The binder covers a patch of strands and flanking loops on a carbohydrate-binding protein from the Terrabacteria group. The strands expose isoleucine and tyrosine side chains, and the loops add a tryptophan, further tyrosines and several charged residues. The binder itself is a helical miniprotein of 63 residues. All structures and binding outcomes described here are computed, and none has been measured.

Target sequence: MVPTTYEAELGTVNRAIIYKSGKASNGAYVGGIDYSDSYVDFYVDAPAAGTYTMTIRYANGTGENSTHLLGYNGGPWQTVTYPPTEGWGKFATITVPGINLNAGQNIIRLNKGSTGYAELDCISFDF

Starting binder sequence: DIVAEARRQFAGLTPRQRAAIDEAMLERLENLLELIEASAGNPALQEQYARAFRRYIDPYRRQ

The predicted pose of the binder on its target:
Amino acid sequence: MVPTTYEAELGTVNRAIIYKSGKASNGAYVGGIDYSDSYVDFYVDAPAAGTYTMTIRYANGTGENSTHLLGYNGGPWQTVTYPPTEGWGKFATITVPGINLNAGQNIIRLNKGSTGYAELDCISFDF
Amino acid sequence: DIVAEARRQFAGLTPRQRAAIDEAMLERLENLLELIEASAGNPALQEQYARAFRRYIDPYRRQ
Repeated sequence: MVPTTYEAELGTVNRAIIYKSGKASNGAYVGGIDYSDSYVDFYVDAPAAGTYTMTIRYANGTGENSTHLLGYNGGPWQTVTYPPTEGWGKFATITVPGINLNAGQNIIRLNKGSTGYAELDCISFDF
Repeated sequence: DIVAEARRQFAGLTPRQRAAIDEAMLERLENLLELIEASAGNPALQEQYARAFRRYIDPYRRQ
């Protein structure tokens, strides 16, 4: 099964920075998620209502865990924790299970968390 | 001037300092220089980019 991928730079990017790199999915990624109102909104079109696992491709060159706040569909904010990667511009993946999506469009926000400066390449779902 | 300062800092890296920066970080620094220049009509955005540039280059400039 081929995962459905949503690029961070093609979402709504607020108070953050789009970087270009041939190493990023689709040639770009989003960093500079540094302010309390810095975020990326992903517009995810689910084929059916259900519980899904989201995969996040990210970079974290801080050497420590970084966090974002995940929010969607009027639900509570969740903390997503990003372990260090090999460096800035060096991507890895994590998974976030239990993502309850509506059929059709969902808006999934990854907002500045309490710690660090993790950067977003893309998210994906196995629909 | 903000553009000139950022470019001077990047150009002023010694060969040893530059060698400490991996390819991905060099690419990022070059991206930021272009963004600082491209945002000259928006001072708040330009400062946002310049702040990011300083964050990433400063550790290497201090070596």

The starting design meets the target mainly through its third and fourth helices. Binder R28 lies against target Y19 and W88, hydrogen-bonds to Y29 and forms a salt bridge with E119. Binder D22, E23 and R55 pair with target K90, K23 and D34, respectively. Each candidate carries substitutions in the binder and is compared with the incumbent, the best design up to that point.

With Y56H, predicted binding is essentially unchanged. In helix 4, the tyrosine rests against target W88 and hydrogen-bonds to target E119, while histidine keeps only the tryptophan contact. A smaller aromatic ring therefore appears adequate, and the hydrogen bond dispensable. The starting design remains the incumbent.

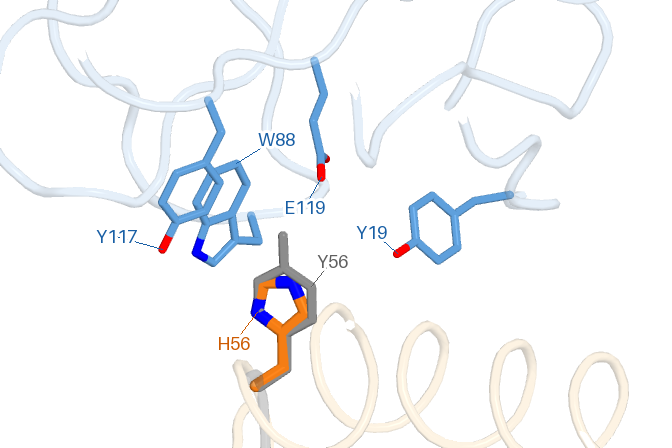
Y56H beside target Y19, W88, Y117 and E119, with the old side chain in gray, the new one in orange and target residues in blue. Throughout, dashed lines are the polar contacts of just the one model drawn; the text follows the consensus of the predictions, so the two can differ.

R51M is predicted to weaken binding. The arginine, in helix 4, only grazes target Y35, and the methionine variant cannot be placed reliably on the target. So light a contact does not explain the loss, although removing a positive charge near target D34 may contribute.

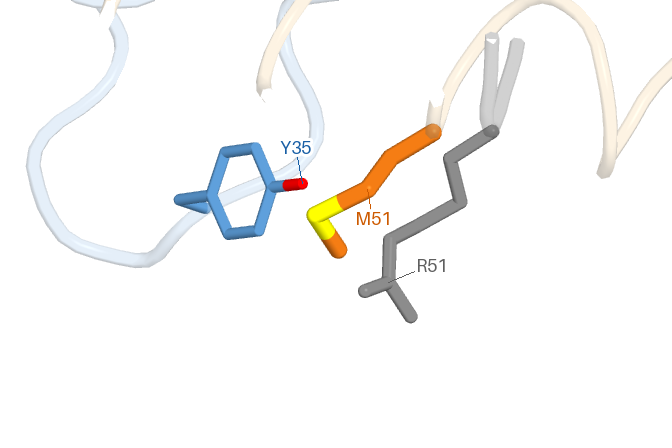
R51M beside target Y35.

The calculation disfavors Q48T. This helix 4 glutamine makes faint contact with target R15, A16, I17 and Y35, and with threonine the binding mode becomes uncertain. A short, β-branched side chain may reach these residues less well, and it is also less suited to a helix.

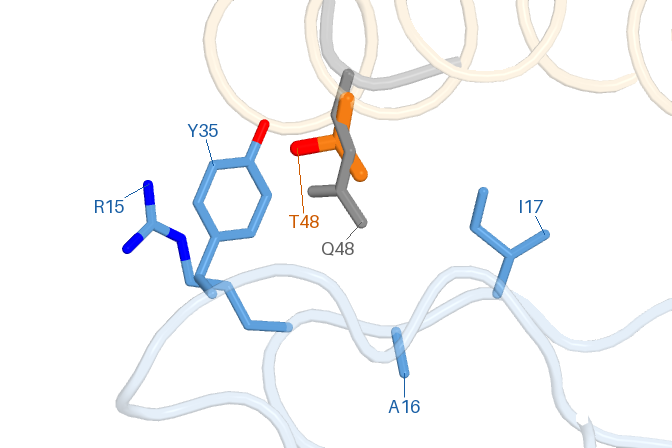
Q48T with target R15, A16, I17 and Y35.

L35Y+Q48V gives a predicted loss. Binder L35, in helix 3, originally brushes target I17 and I18, while Q48 sits at the edge of the neighboring patch. No dependable complex emerges for the pair. Valine shares the branching of threonine, but its effect cannot be separated from that of the bulky tyrosine.

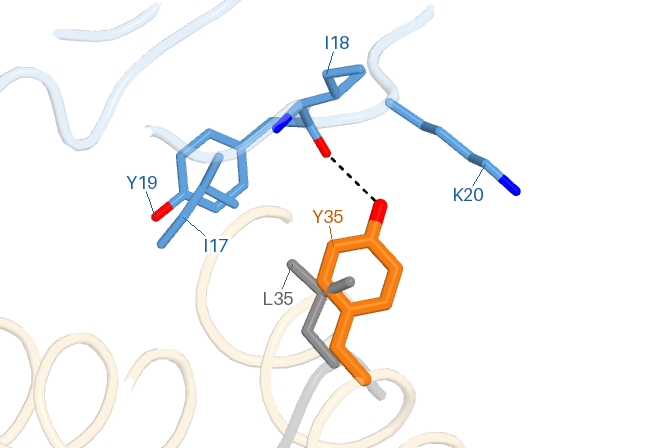
L35Y with target I17, I18, Y19 and K20.

Predicted binding is sharply reduced by L35E+R51S. The pair puts a negative charge where leucine approached target I17 and I18, and removes the arginine near target Y35. Either substitution could be costly, and the model offers no trustworthy arrangement from which to apportion the loss.

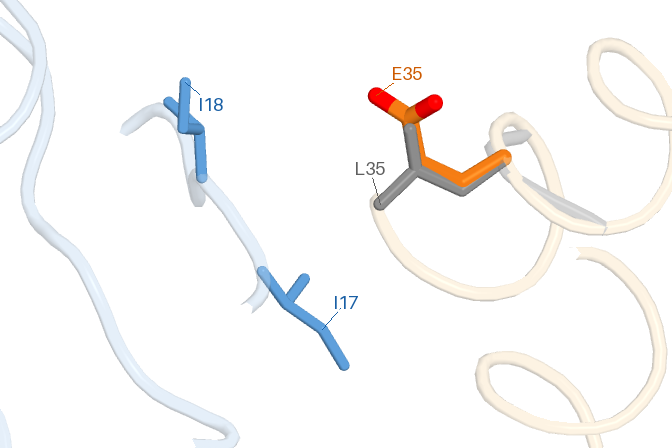
L35E near target I17 and I18, with the variant laid onto the earlier design's pose.

R28H+A52Y is predicted to impair binding severely. Histidine lacks the length and steady charge with which R28, in helix 3, engages target Y19, Y29, W88 and E119. Tyrosine, meanwhile, adds bulk to helix 4 where alanine just reached target I17 and Y19. The variant's placement is unresolved, so lost interactions and crowding are both possible causes.

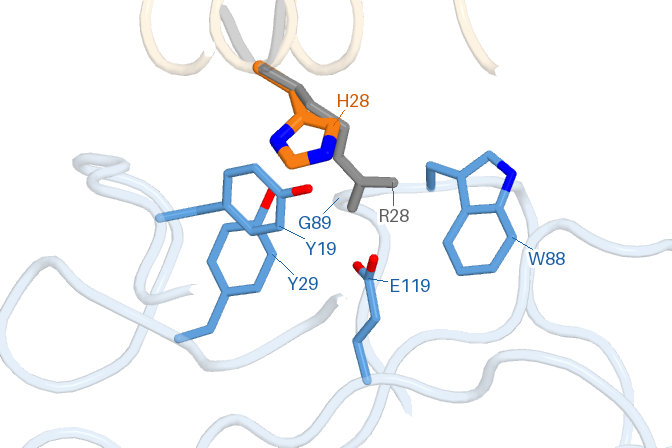
R28H among target Y19, Y29, W88, G89 and E119, superimposed on the earlier design's pose.

Q48M is predicted to improve binding. Where glutamine only skimmed the surface, methionine settles against target R15 and Y35. Its flexible, nonpolar chain suits an aromatic ring and the aliphatic stem of an arginine. Together with the threonine and valine candidates, this suggests that the position rewards reach combined with nonpolar character. Q48M is carried forward in the new incumbent.

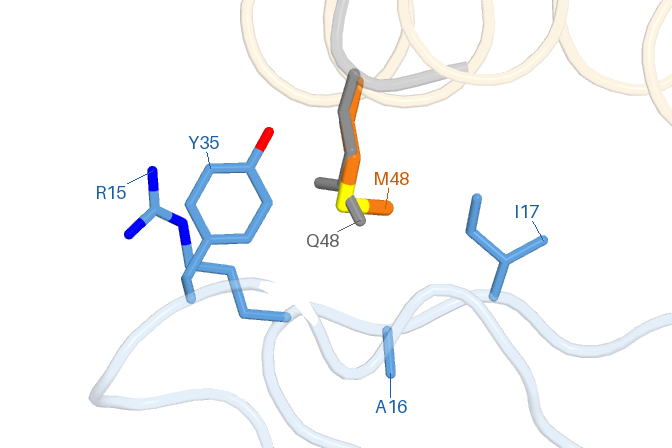
Q48M with target R15, A16, I17 and Y35.

N31Q reduces predicted binding. The helix 3 asparagine contacts target Y19 and K20 and hydrogen-bonds to the K20 backbone. Glutamine keeps both interactions with K20 but leaves Y19. Binder E27 also loses its hydrogen bond and contact with target S21, and binder L32 loses target I17, although binder Y56 regains a hydrogen bond to target E119. The extra methylene probably displaces the helix from its close fit.

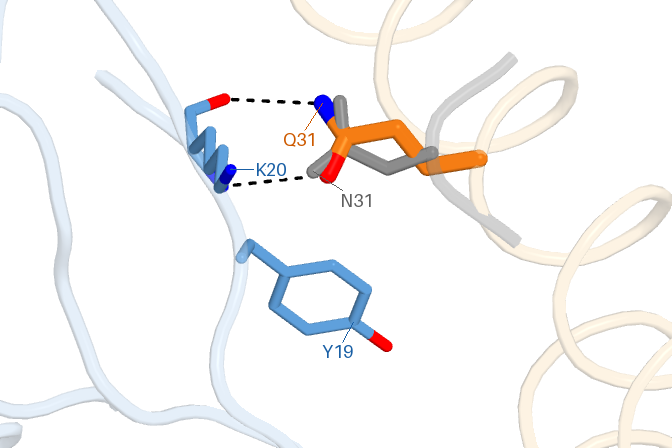
N31Q beside target Y19 and K20.

I2T is favored by the calculation. Neither isoleucine nor threonine at this helix 1 position makes a lasting contact with the target, so the interface does not account for the gain. An effect on the binder's own fold is possible. The substitution joins Q48M in the incumbent.

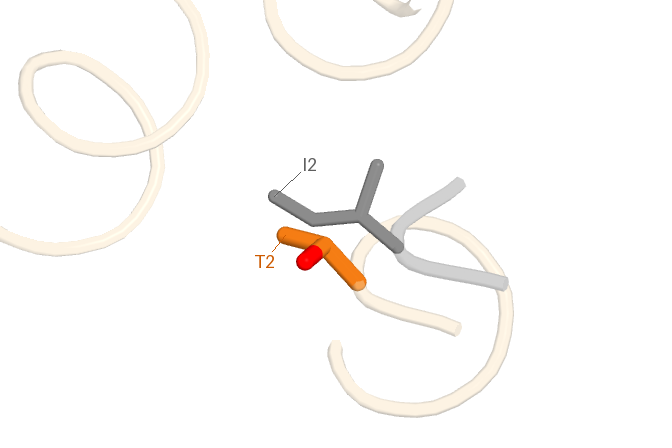
I2T, with no target residue close enough to be drawn.

A24D yields a predicted gain. Alanine, in helix 3, has only marginal contact with target W88 and G89, whereas aspartate lies against target K23 and forms salt bridges with both K23 and K90. A short acidic side chain appears well matched to these loop lysines. The incumbent now includes A24D.

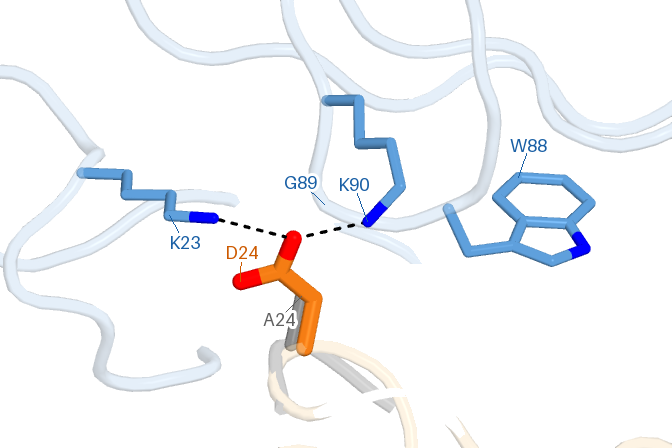
A24D among target K23, W88, G89 and K90.

D22L+L32I is predicted to weaken binding. Leucine at loop position 22 gives up the salt bridge to target K90 and makes no steady contact in its place. Isoleucine at position 32, in helix 3, keeps target Y19 but loses I17. Binder D24 also trades its K90 salt bridge and close fit against K23 for contact with target W88, which binder M25 no longer touches. Both substitutions remove interactions, so neither can be blamed alone.

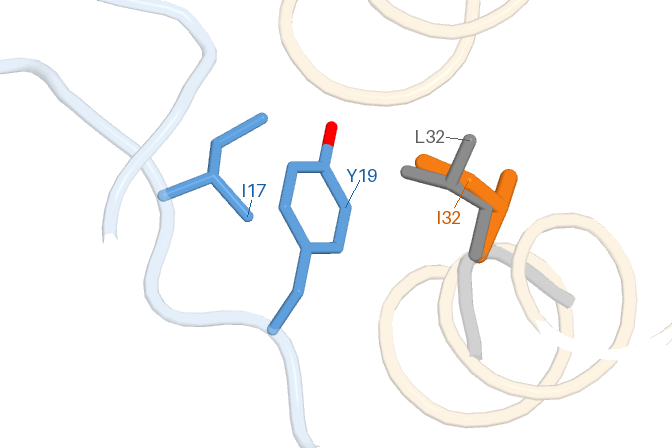
L32I beside target I17 and Y19.

D22M produces a large predicted loss. Methionine cannot replace the aspartate's salt bridge to target K90, and the variant has no well-defined position on the target. Both candidates with a nonpolar residue here fare worse, which suggests that the charge matters even with binder D24 nearby.

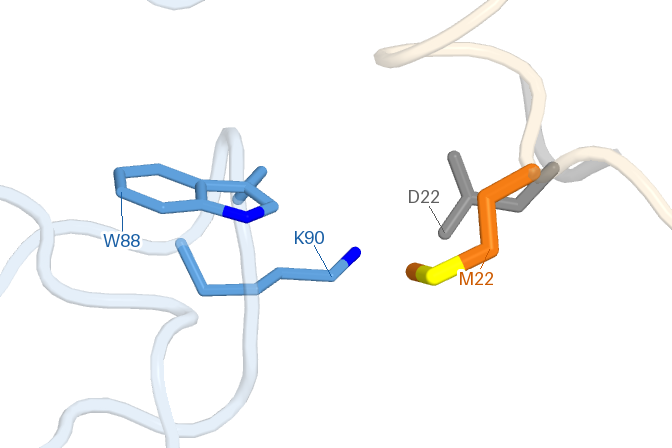
D22M near target W88 and K90.

Y56V is disfavored by the calculation. In the incumbent, the tyrosine lies against target W88 and Y117. Valine holds neither contact, and binder R28 loses its own contact with W88. Since histidine was tolerated earlier, the position seems to need a ring large enough to reach the tryptophan, perhaps also to support R28.

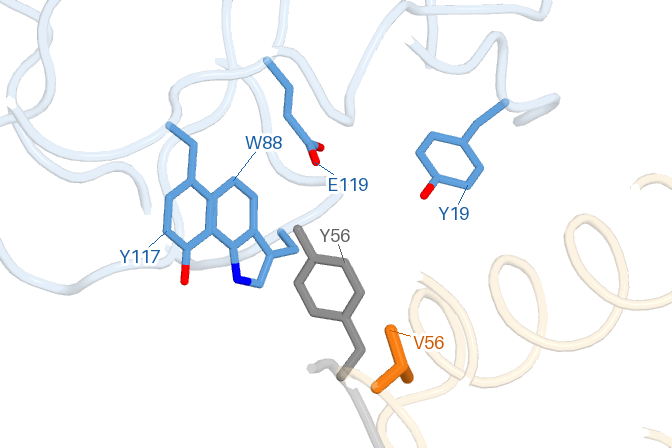
Y56V with target Y19, W88, Y117 and E119.

With R28V+Y49F, predicted binding falls steeply. Valine can supply neither the arginine's reach across target Y19 and W88 nor its polar bonds to Y29 and E119. Phenylalanine removes only the hydroxyl from a helix 4 ring that contacts target I17. No reliable complex is obtained. The loss of arginine is the likelier cause on chemical grounds, though the two substitutions are not tested separately.

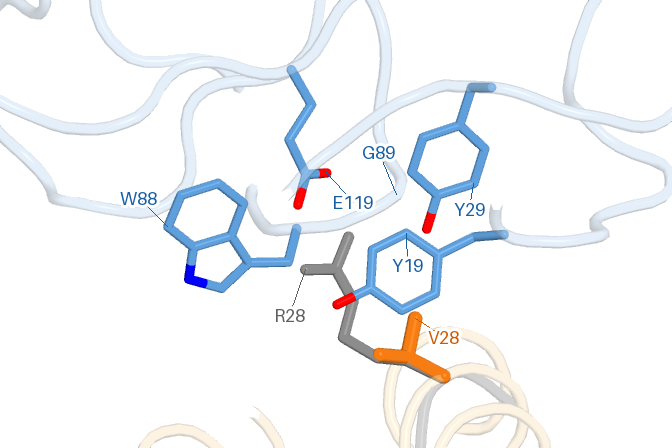
R28V among target Y19, Y29, W88, G89 and E119, overlaid on the earlier design's pose.

Y60V+Q63L is predicted to strengthen binding. Position 60, in helix 4, and position 63, at the chain's end, make no persistent target contact before or after substitution. Elsewhere, binder D24 gains contact with target G89, and binder R51 loses a hydrogen bond to target Y35. These shifts do not clearly explain the gain, nor can it be assigned to either substitution. Both pass into the incumbent.

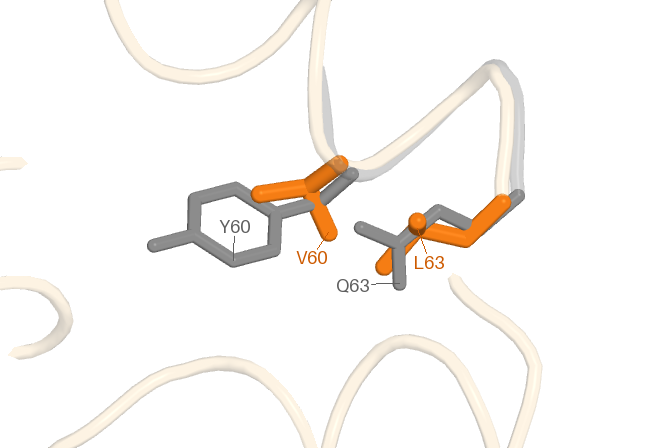
Y60V+Q63L, with no target residue near enough to be drawn.

L35Y on its own is predicted to impair binding substantially. Unlike the lightly touching leucine, the tyrosine presses against target I17 and hydrogen-bonds to the I18 backbone, while binder R51 gains packing and a hydrogen bond with target Y35. However, R51 loses its salt bridge to target D34, binder D24 leaves target G89, and binder N31 no longer rests against target K20. The larger ring may win local contacts by shifting the binder as a whole. The incumbent is retained.

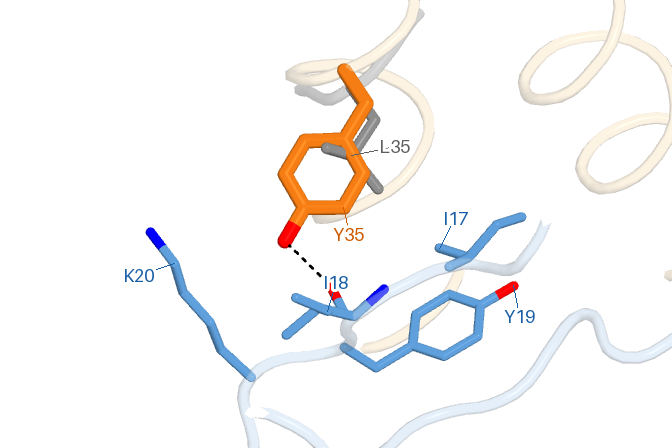
L35Y beside target I17, I18, Y19 and K20.

The best design overall is I2T+A24D+Q48M+Y60V+Q63L. Its predicted binding is far better than that of the starting design, and its interface is modelled with confidence.

Final binder sequence: DTVAEARRQFAGLTPRQRAAIDEDMLERLENLLELIEASAGNPALQEMYARAFRRYIDPVRRL

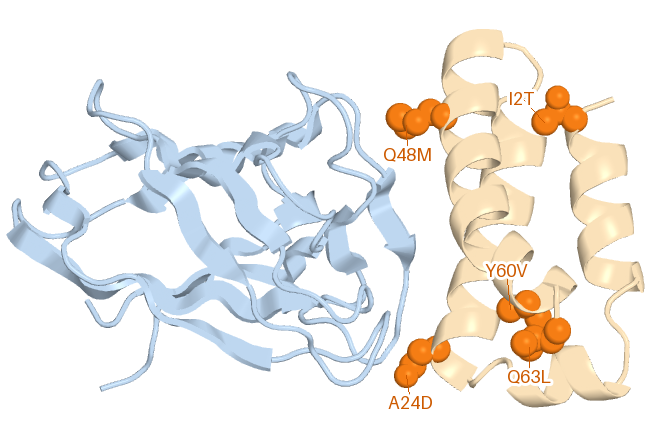
The whole final complex, with the target in pale blue, the binder in pale orange and side chains that differ from the start as orange spheres.

For this target, the predictions favor an aromatic and nonpolar center bordered by complementary charges. Binder R28 spans target Y19 and W88 while bonding to Y29 and E119, and both candidates that replace it fare much worse, though each carries a second substitution. Binder M25 and an aromatic ring at position 56 also cover target W88, and binder L32 and Y49 cover target I17. A long nonpolar side chain such as methionine is preferred at position 48, against target R15 and Y35.

At the polar margins, the predictions favor aspartates at binder positions 22 and 24 facing target K90 and K23, and retain arginines at 51 and 55 facing target D34. Asparagine suits position 31, where it reaches the target K20 backbone while binder E27 stays bonded to target S21. The calculation argues against nonpolar residues at 22, a longer amide at 31, tyrosine at 35, methionine at 51 and short β-branched side chains at 48 or 56. Substitutions away from the interface can improve predicted binding, whereas new contacts offer no assurance of a gain when established ones are lost.